# A nanobody against the dehydrogenase BbsC

The starting design was a 124-residue nanobody (VHH) that set all three of its CDR loops against BbsC, a bacterial 2-[hydroxy(phenyl)methyl]-succinyl-CoA dehydrogenase. All structures and binding outcomes described here were predicted by computer, not measured.

Target sequence: MGSFKDRVVLIESVGDDIAYAIARKVASKGAKLALFDIDGKNTSDIVARLKEDGIEALGVTGDPADCTGVKQAIGVIMEKYGKIDVLINNSDYFVENDIVETKAQGWYQGAKNNIDPAFFLCREVIPIMRKQSYGRIVNIGSIEYLGLPQTSVYSAAKSSMLGFTRSLALETANDKITVNWVVKGTIHKSNMSQEQEEKMAAKIPVQKLGTPEDVAGAVTFFAADTSKFITGQTFFVCGGKSLSFSMSI

Starting nanobody: QVQLQESGGGLVQAGGSLKLSCTASGLTRYINRMGWFRQIARKKREFVASIGIGSTRTNYLDSVKGRFIISRDDAKNTLYLQMNSLKPEDTAVYYCAAQPYPSGSSRRGRTTYWGQGTQVTVSS

Predicted starting complex, target first:
Amino acid sequence: MGSFKDRVVLIESVGDDIAYAIARKVASKGAKLALFDIDGKNTSDIVARLKEDGIEALGVTGDPADCTGVKQAIGVIMEKYGKIDVLINNSDYFVENDIVETKAQGWYQGAKNNIDPAFFLCREVIPIMRKQSYGRIVNIGSIEYLGLPQTSVYSAAKSSMLGFTRSLALETANDKITVNWVVKGTIHKSNMSQEQEEKMAAKIPVQKLGTPEDVAGAVTFFAADTSKFITGQTFFVCGGKSLSFSMSI
Amino acid sequence: QVQLQESGGGLVQAGGSLKLSCTASGLTRYINRMGWFRQIARKKREFVASIGIGSTRTNYLDSVKGRFIISRDDAKNTLYLQMNSLKPEDTAVYYCAAQPYPSGSSRRGRTTYWGQGTQVTVSS
């Protein structure tokens, strides 16, 4: 299958199984990989894991919530590959506290860690995509954007991505760039106990947790050439969980 | 990526007090909670107390509640444990610990960063 042949795919935040699943899927379809994370251990680990699959990748370490760090990382990627066709924004830092126990520091950290990477990366990458007359931006969100008790910081940060995604989609529509939002539900983690998994699965209409591959499938769909008419969209990968929220979107 | 440096241990008489400190450096923006664990000789480390970086929530081991007070100076990235009414059974190596925010579908699970430990000895 060669649907990503010669495409450069940049994935931000690569310490999780979702990033690995996306990287492997697009690389199996011919993509070149740039993998950006604040933790050098995360970048070295995913690069090594992909190499075991026969996949080469460029690992870049820097702070994606820092303007200078992002500029430097994009410079390295452009030196290696000369373009960036796909940007996957995957930052996800869960915050859970009662509102009266939440310090201002906790509010700002939650916002900075969860929002700023996508902002800084989009700001640097969109001019590149405009020059190319091609781009795909997929933001990965979380169903908690709809609101749960004790997640006000996290939910505020995640819900900001709705307006951000739609605004950028409109702003870049005439540039052959699409911007979409994949909202994940509860996804299996390799460190979950069977008891934790069963408890969480019981709350999901399909009675199973999602897998990293379920998210990667949706991300890859929006990242493909064939998704050129799909922009500004919110797409839930949640096993029906989103239908238990009172929303009309 | 996070380094923890403890201080303040020592020898004290039963009924006395000590204040432990732990300074964090490195990528501290990603740390959700900090706390203290202790290891009494030939036993597993046991939880003593924890506090959120972005919250006021504190948790204590039942046997130290009311005697130990955990606190933090946000400007200095420094965690404290005020230990009052010390008993011989509080004798242990005390470790500072830091836990990051849970992130997405992390393969490695929750990583705990540890300090080197500081000895507290309470004499009868």

Numbering ran sequentially along each chain, following no antibody scheme. In CDR1, R29 formed a salt bridge with target D63 and hydrogen bonds with target N113, while L27 and Y30 rested on target I38. In CDR2, G54 and T56 paired their backbones with target K103 and E101, and framework D74 made a salt bridge to that same lysine. CDR3 ran along the target's D92–V95 loop. Each mutant was built from, and compared with, the best design so far, called the parent.

## CDR1 and the flanks of CDR3

In the Y30→L + R57→S + P102→R + S105→Y mutant, predicted recognition of the target was about the same. Where S105 had only grazed the surface, tyrosine lay against target D16, I18, K184, I187 and K189 and hydrogen-bonded to the backbone of target G185. Losses may have offset this: L30 no longer reached target N113, and G104 lost its backbone bond to target D92. The parent was kept.

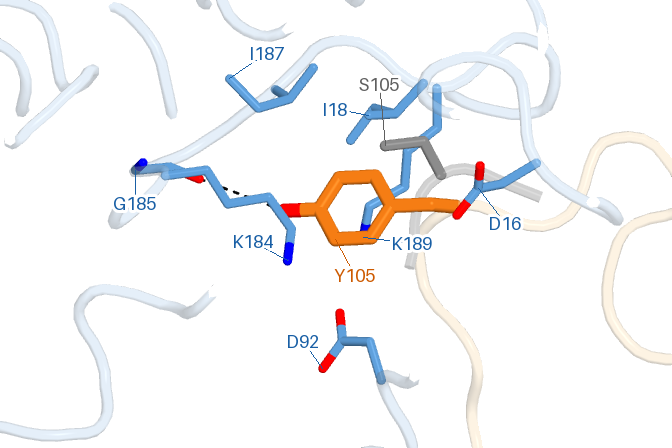
S105→Y, with the old side chain gray, the new one orange, and target residues including D16, I18, K184 and K189 blue. Throughout, dashed lines are the polar contacts of just the one model drawn; only those that persist from model to model count as bonds in the text.

Relative to the parent, R29→Y + R108→Y was predicted to make a far poorer binder. The arginines had formed salt bridges with target D63 and D45, respectively, which neutral tyrosines could not reproduce. Lost charge pairing was a plausible cause, but the mutant could not be placed reliably on the target and was dropped.

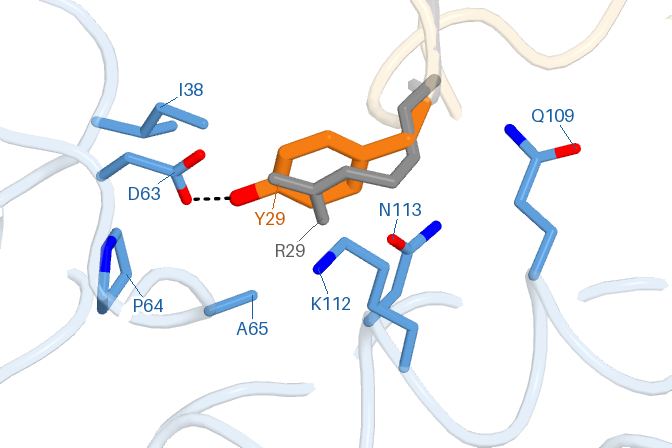
R29→Y, with target D63, K112 and N113.

Modeling suggested that, upon R29→K + R107→H, the nanobody lost affinity. Lysine kept the salt bridge to target D63 but not the packing and side-chain hydrogen bond to target N113, suggesting that arginine's flat, branched end supplied more than charge. H107 lay against target D17, where R107 had sat near the like-charged target R49. Either change could have been responsible, and neither was kept.

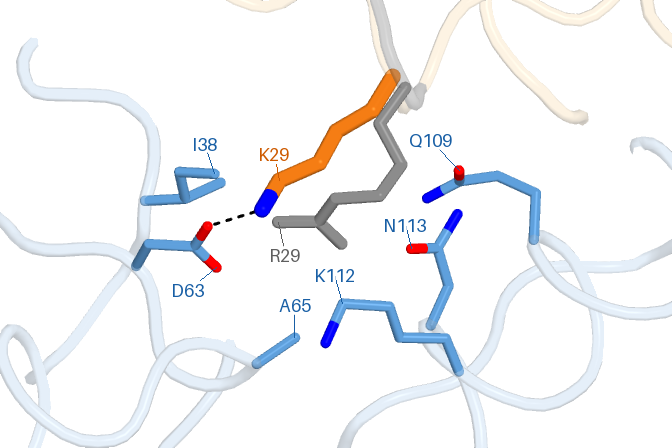
R29→K beside target D63, K112 and N113.

## CDR2 and CDR3 around target Y93 and Q109

For G52→K + Y101→A, the model expected binding to hold. Alanine gave up the tyrosine's packing against target Y93 and V95 and its hydrogen bond to target Q109. K52, replacing a glycine that had hardly made contact, bonded to the backbone of target E96. Either the ring was dispensable or new contacts compensated, and the parent remained.

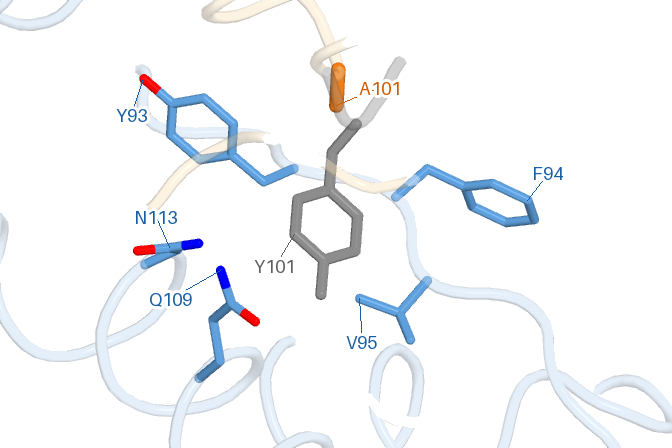
Y101→A beside target Y93, V95 and Q109.

Set against the parent, G52→D + Y101→F came out equivalent in predicted binding. Phenylalanine still covered target Y93 and V95 and, lacking the hydroxyl, simply leaned on target Q109. D52 found no lasting partner. R57 gained a salt bridge to target E101, while G104 lost its bond to target D92. These changes were not carried forward.

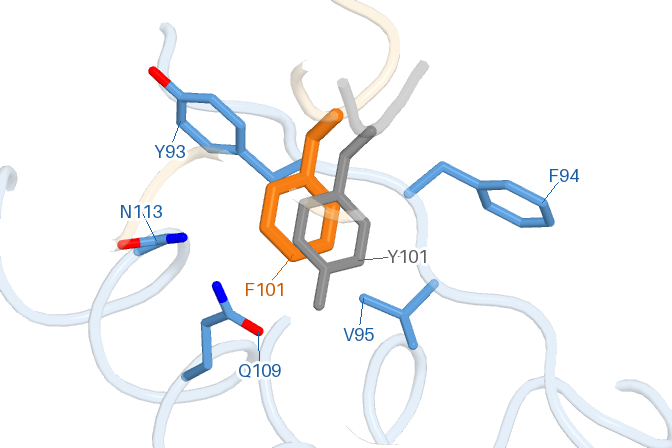
Y101→F beside target Y93, V95 and Q109.

The prediction for G54→R + Y101→L + R107→T + G109→L was impaired binding. R54 added hydrogen bonds to target Y93 and Q109, but L101 retained only target Y93, and T107 and L109 made little or no contact. The nanobody shifted, and CDR1 lost contacts with target K112 and N113. That loosening may have outweighed the local gain, and the mutant was discarded.

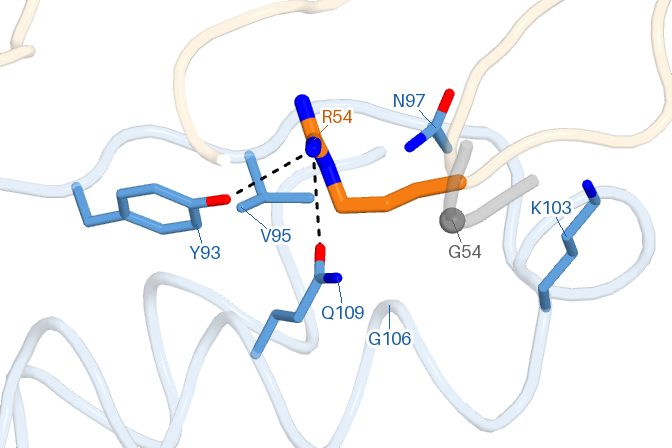
G54→R among target Y93, V95, K103 and Q109.

## The loop backbones

In the R29→P + G54→S + G104→F + G109→D mutant, predicted recognition was far poorer. No dependable binding position emerged, so contacts could not identify the cause. Proline could offer neither R29's charge nor a backbone NH, and phenylalanine may have crowded the place where G104 had bonded to target D92 and K189. The parent stood.

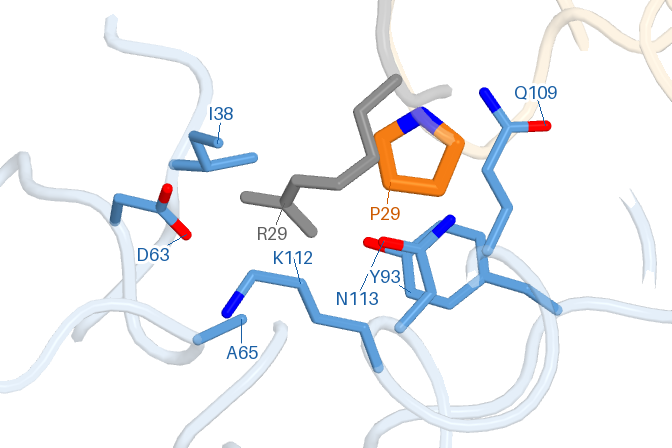
R29→P, with the mutant overlaid on the parent's pose near target D63 and N113.

Relative to the parent, G52→S + R107→P made a poorer binder in the model. S52, like glycine, only brushed target K103. P107 removed a positive charge from beside target R49 and grazed target N191. The contacts did not explain the decline, although proline may have constrained CDR3 unfavorably. Both changes were left behind.

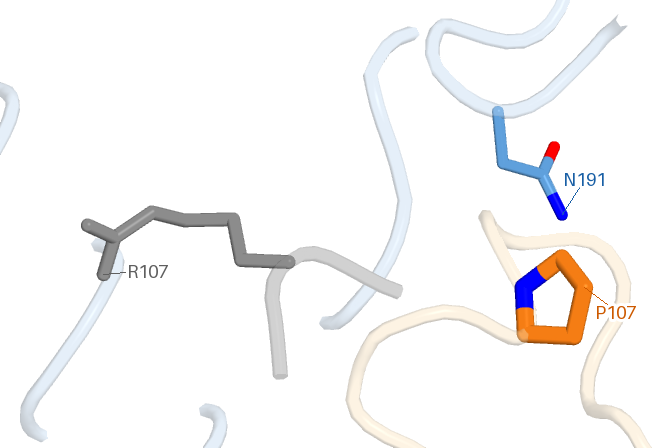
R107→P near target N191, with the parent overlaid on the mutant's pose.

Modeling suggested that, upon G54→F + P102→R, the nanobody gained affinity. Both positions kept their backbone bonds, to target K103 and F94 respectively, and the new ring settled against Q105, G106 and Q109 of a target helix. Covering the surface left open by that helical glycine plausibly helped, though the two changes were not separated. This mutant became the parent.

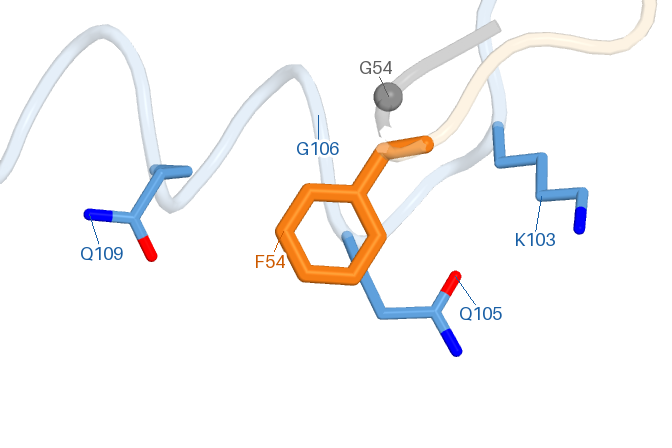
G54→F beside target K103, Q105, G106 and Q109.

## CDR3 along target F94, E144 and K189

For R29→L + S103→F + G104→R + R108→L, the model expected binding to fall sharply. In the parent, R29 paired with target D63, S103 made only light contact, G104 bonded through its backbone to target D92, and R108 now rested on target K189. The mutant had no reliable placement, perhaps because it combined a lost salt bridge with added bulk in CDR3. It was set aside.

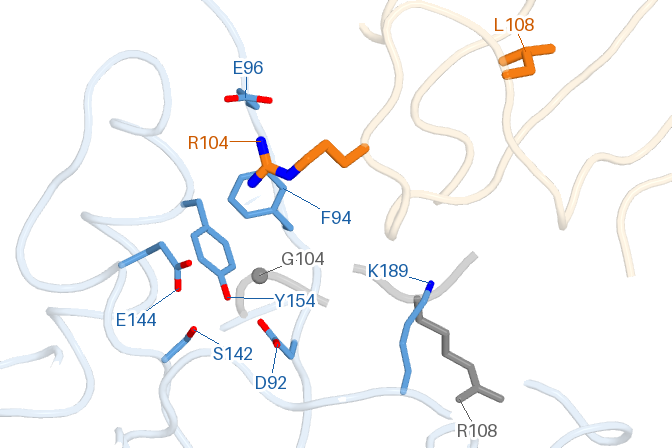
G104→R + R108→L, with the mutant overlaid on the parent's pose near target D92, Y154 and K189.

Set against the parent, Y30→L + P100→I + Y101→Q + R108→H came out ahead in predicted binding. The nanobody shifted, and I100 joined L30 against the ring of target Y93, where proline had made no stable contact. Position 101 exchanged packing on target Y93 and V95 for backbone pairing with target F94. H108 reached target N191 and M192 as well as K189, and framework Q1 met target D39 and K41. The gain seemed to reflect this broad reseating, and all four changes passed into the new parent.

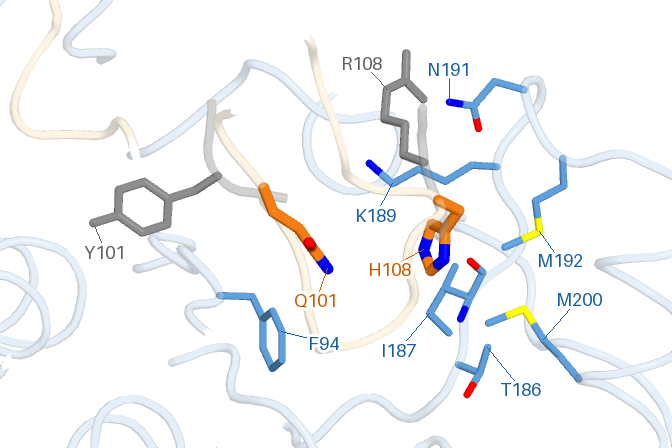
Y101→Q + R108→H, with target F94, K189, N191 and M192.

The prediction for S55→L + S103→R + G104→L + S105→A was severely impaired binding. In the parent, S103 hydrogen-bonded to target D16 and D92, G104 to target D92 and Y154, and S105 to target E144. All these bonds disappeared, as did the one from S55 to target E101. Packing by the leucines and a salt bridge from R103 to target E144 apparently could not replace this polar network. The parent was retained.

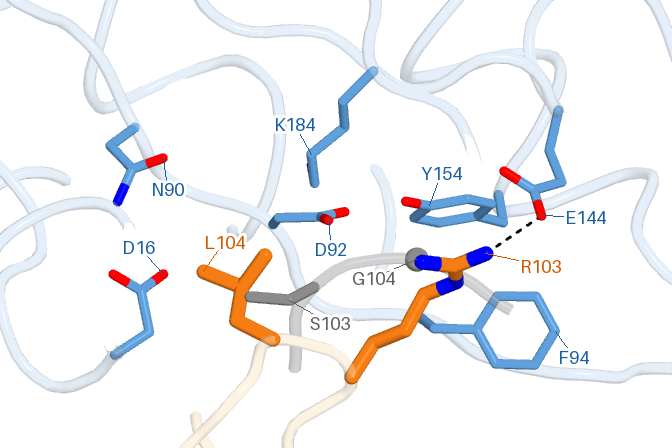
S103→R + G104→L among target D16, D92, F94 and E144.

In the S103→N + G109→D mutant, predicted recognition was better. Asparagine preserved serine's bonds to target D16 and D92 and added one to target K184, as suits an amide that can both donate and accept hydrogen bonds. D109 formed a salt bridge with target K189, which glycine had scarcely reached. Either addition may have outweighed the few contacts lost by G104 and H108, and this mutant became the parent.

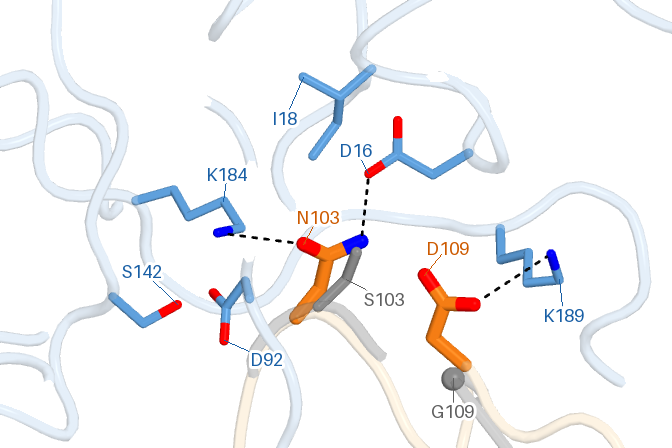
S103→N + G109→D, with target D16, D92, K184 and K189.

## CDR1 beside target I38 and N113

Relative to the parent, L30→Y + N32→D was predicted to make a far poorer binder. Tyrosine kept leucine's partners and added target I38, while D32 lost asparagine's faint contact with target F94 and V95. The nanobody moved, giving up contacts with target D39, Q105 and Q109. The local contacts did not explain so large a drop. The original tyrosine may no longer have suited the reseated loops, or the new charge may have been unfavorable. Neither change was adopted.

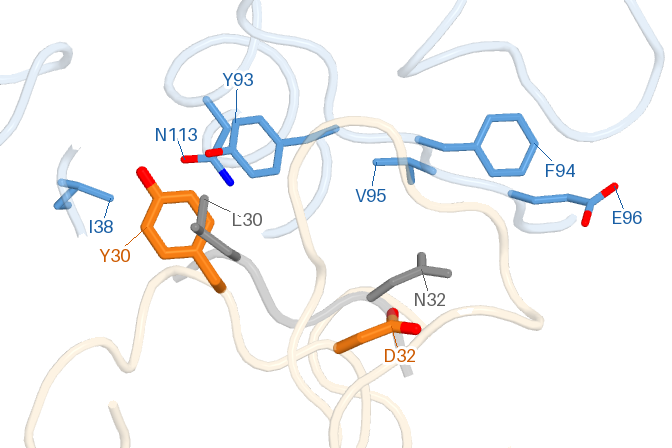
L30→Y + N32→D near target I38, Y93, F94 and N113.

Modeling suggested that, upon L27→Y + R29→Y + N103→W + S105→F, the nanobody lost much of its affinity. L27 had fitted against target I38 and D39, and the other three residues had made polar bonds to partners including target D63, D16 and E144. Large rings probably suited these acidic sites poorly, but no trustworthy complex was available to confirm it. The parent was kept.

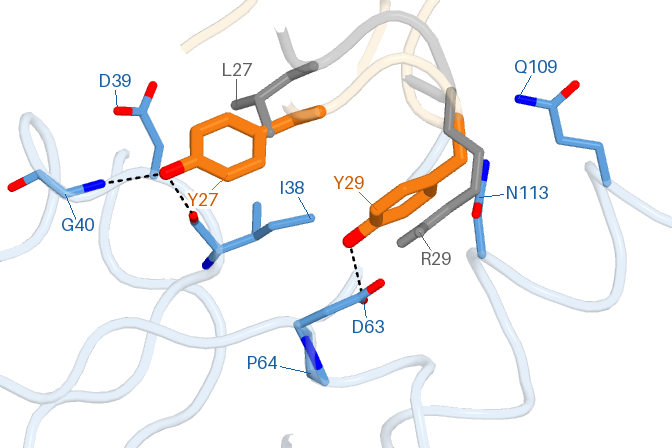
L27→Y + R29→Y, with the mutant overlaid on the parent's pose near target I38, D39, D63 and N113.

## The whole interface

The best design carried Y30→L + G54→F + P100→I + Y101→Q + P102→R + S103→N + R108→H + G109→D. It was predicted to bind far better than the starting nanobody, with a confidently modeled interface. In this complex, R102 formed a salt bridge with target D16, and H108 lay against target M192 and M200.

Final nanobody: QVQLQESGGGLVQAGGSLKLSCTASGLTRLINRMGWFRQIARKKREFVASIGIFSTRTNYLDSVKGRFIISRDDAKNTLYLQMNSLKPEDTAVYYCAAQIQRNGSSRHDRTTYWGQGTQVTVSS

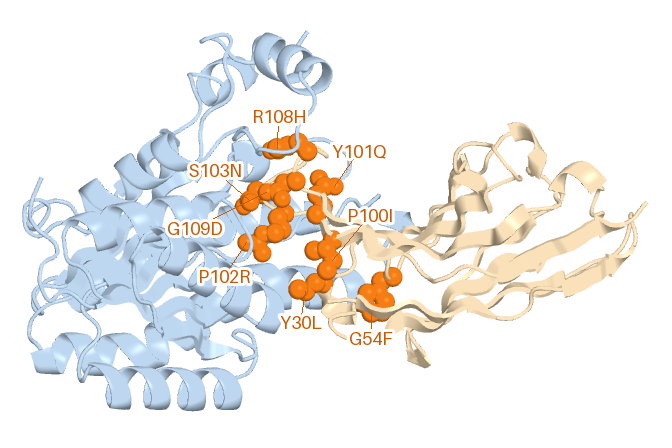
The final complex, with the target pale blue, the nanobody pale orange, and side chains that differ from the start as orange spheres.

The predictions favored arginine at nanobody position 29, engaging target D63 and N113. Every mutant that replaced it fared worse, even with lysine, although none changed it alone. They also favored aliphatic side chains at 30 and 100 against target Y93, and phenylalanine at 54 against the target's Q105–Q109 helical stretch, with CDR2's backbone pairing intact.

Beyond position 100, the favored CDR3 was largely polar. Position 101 needed no aromatic ring and paired its backbone with target F94. R102, N103, G104 and S105 served target D16, D92, E144, Y154 and K184, while H108 covered the target's methionines and D109 paired with target K189.

The predictions argued against bulky residues at 103 and 104 and, more tentatively, against replacing R107 or combining Y30 with D32. Because the changes always came in groups, these preferences were better supported as combinations than as rules for single positions.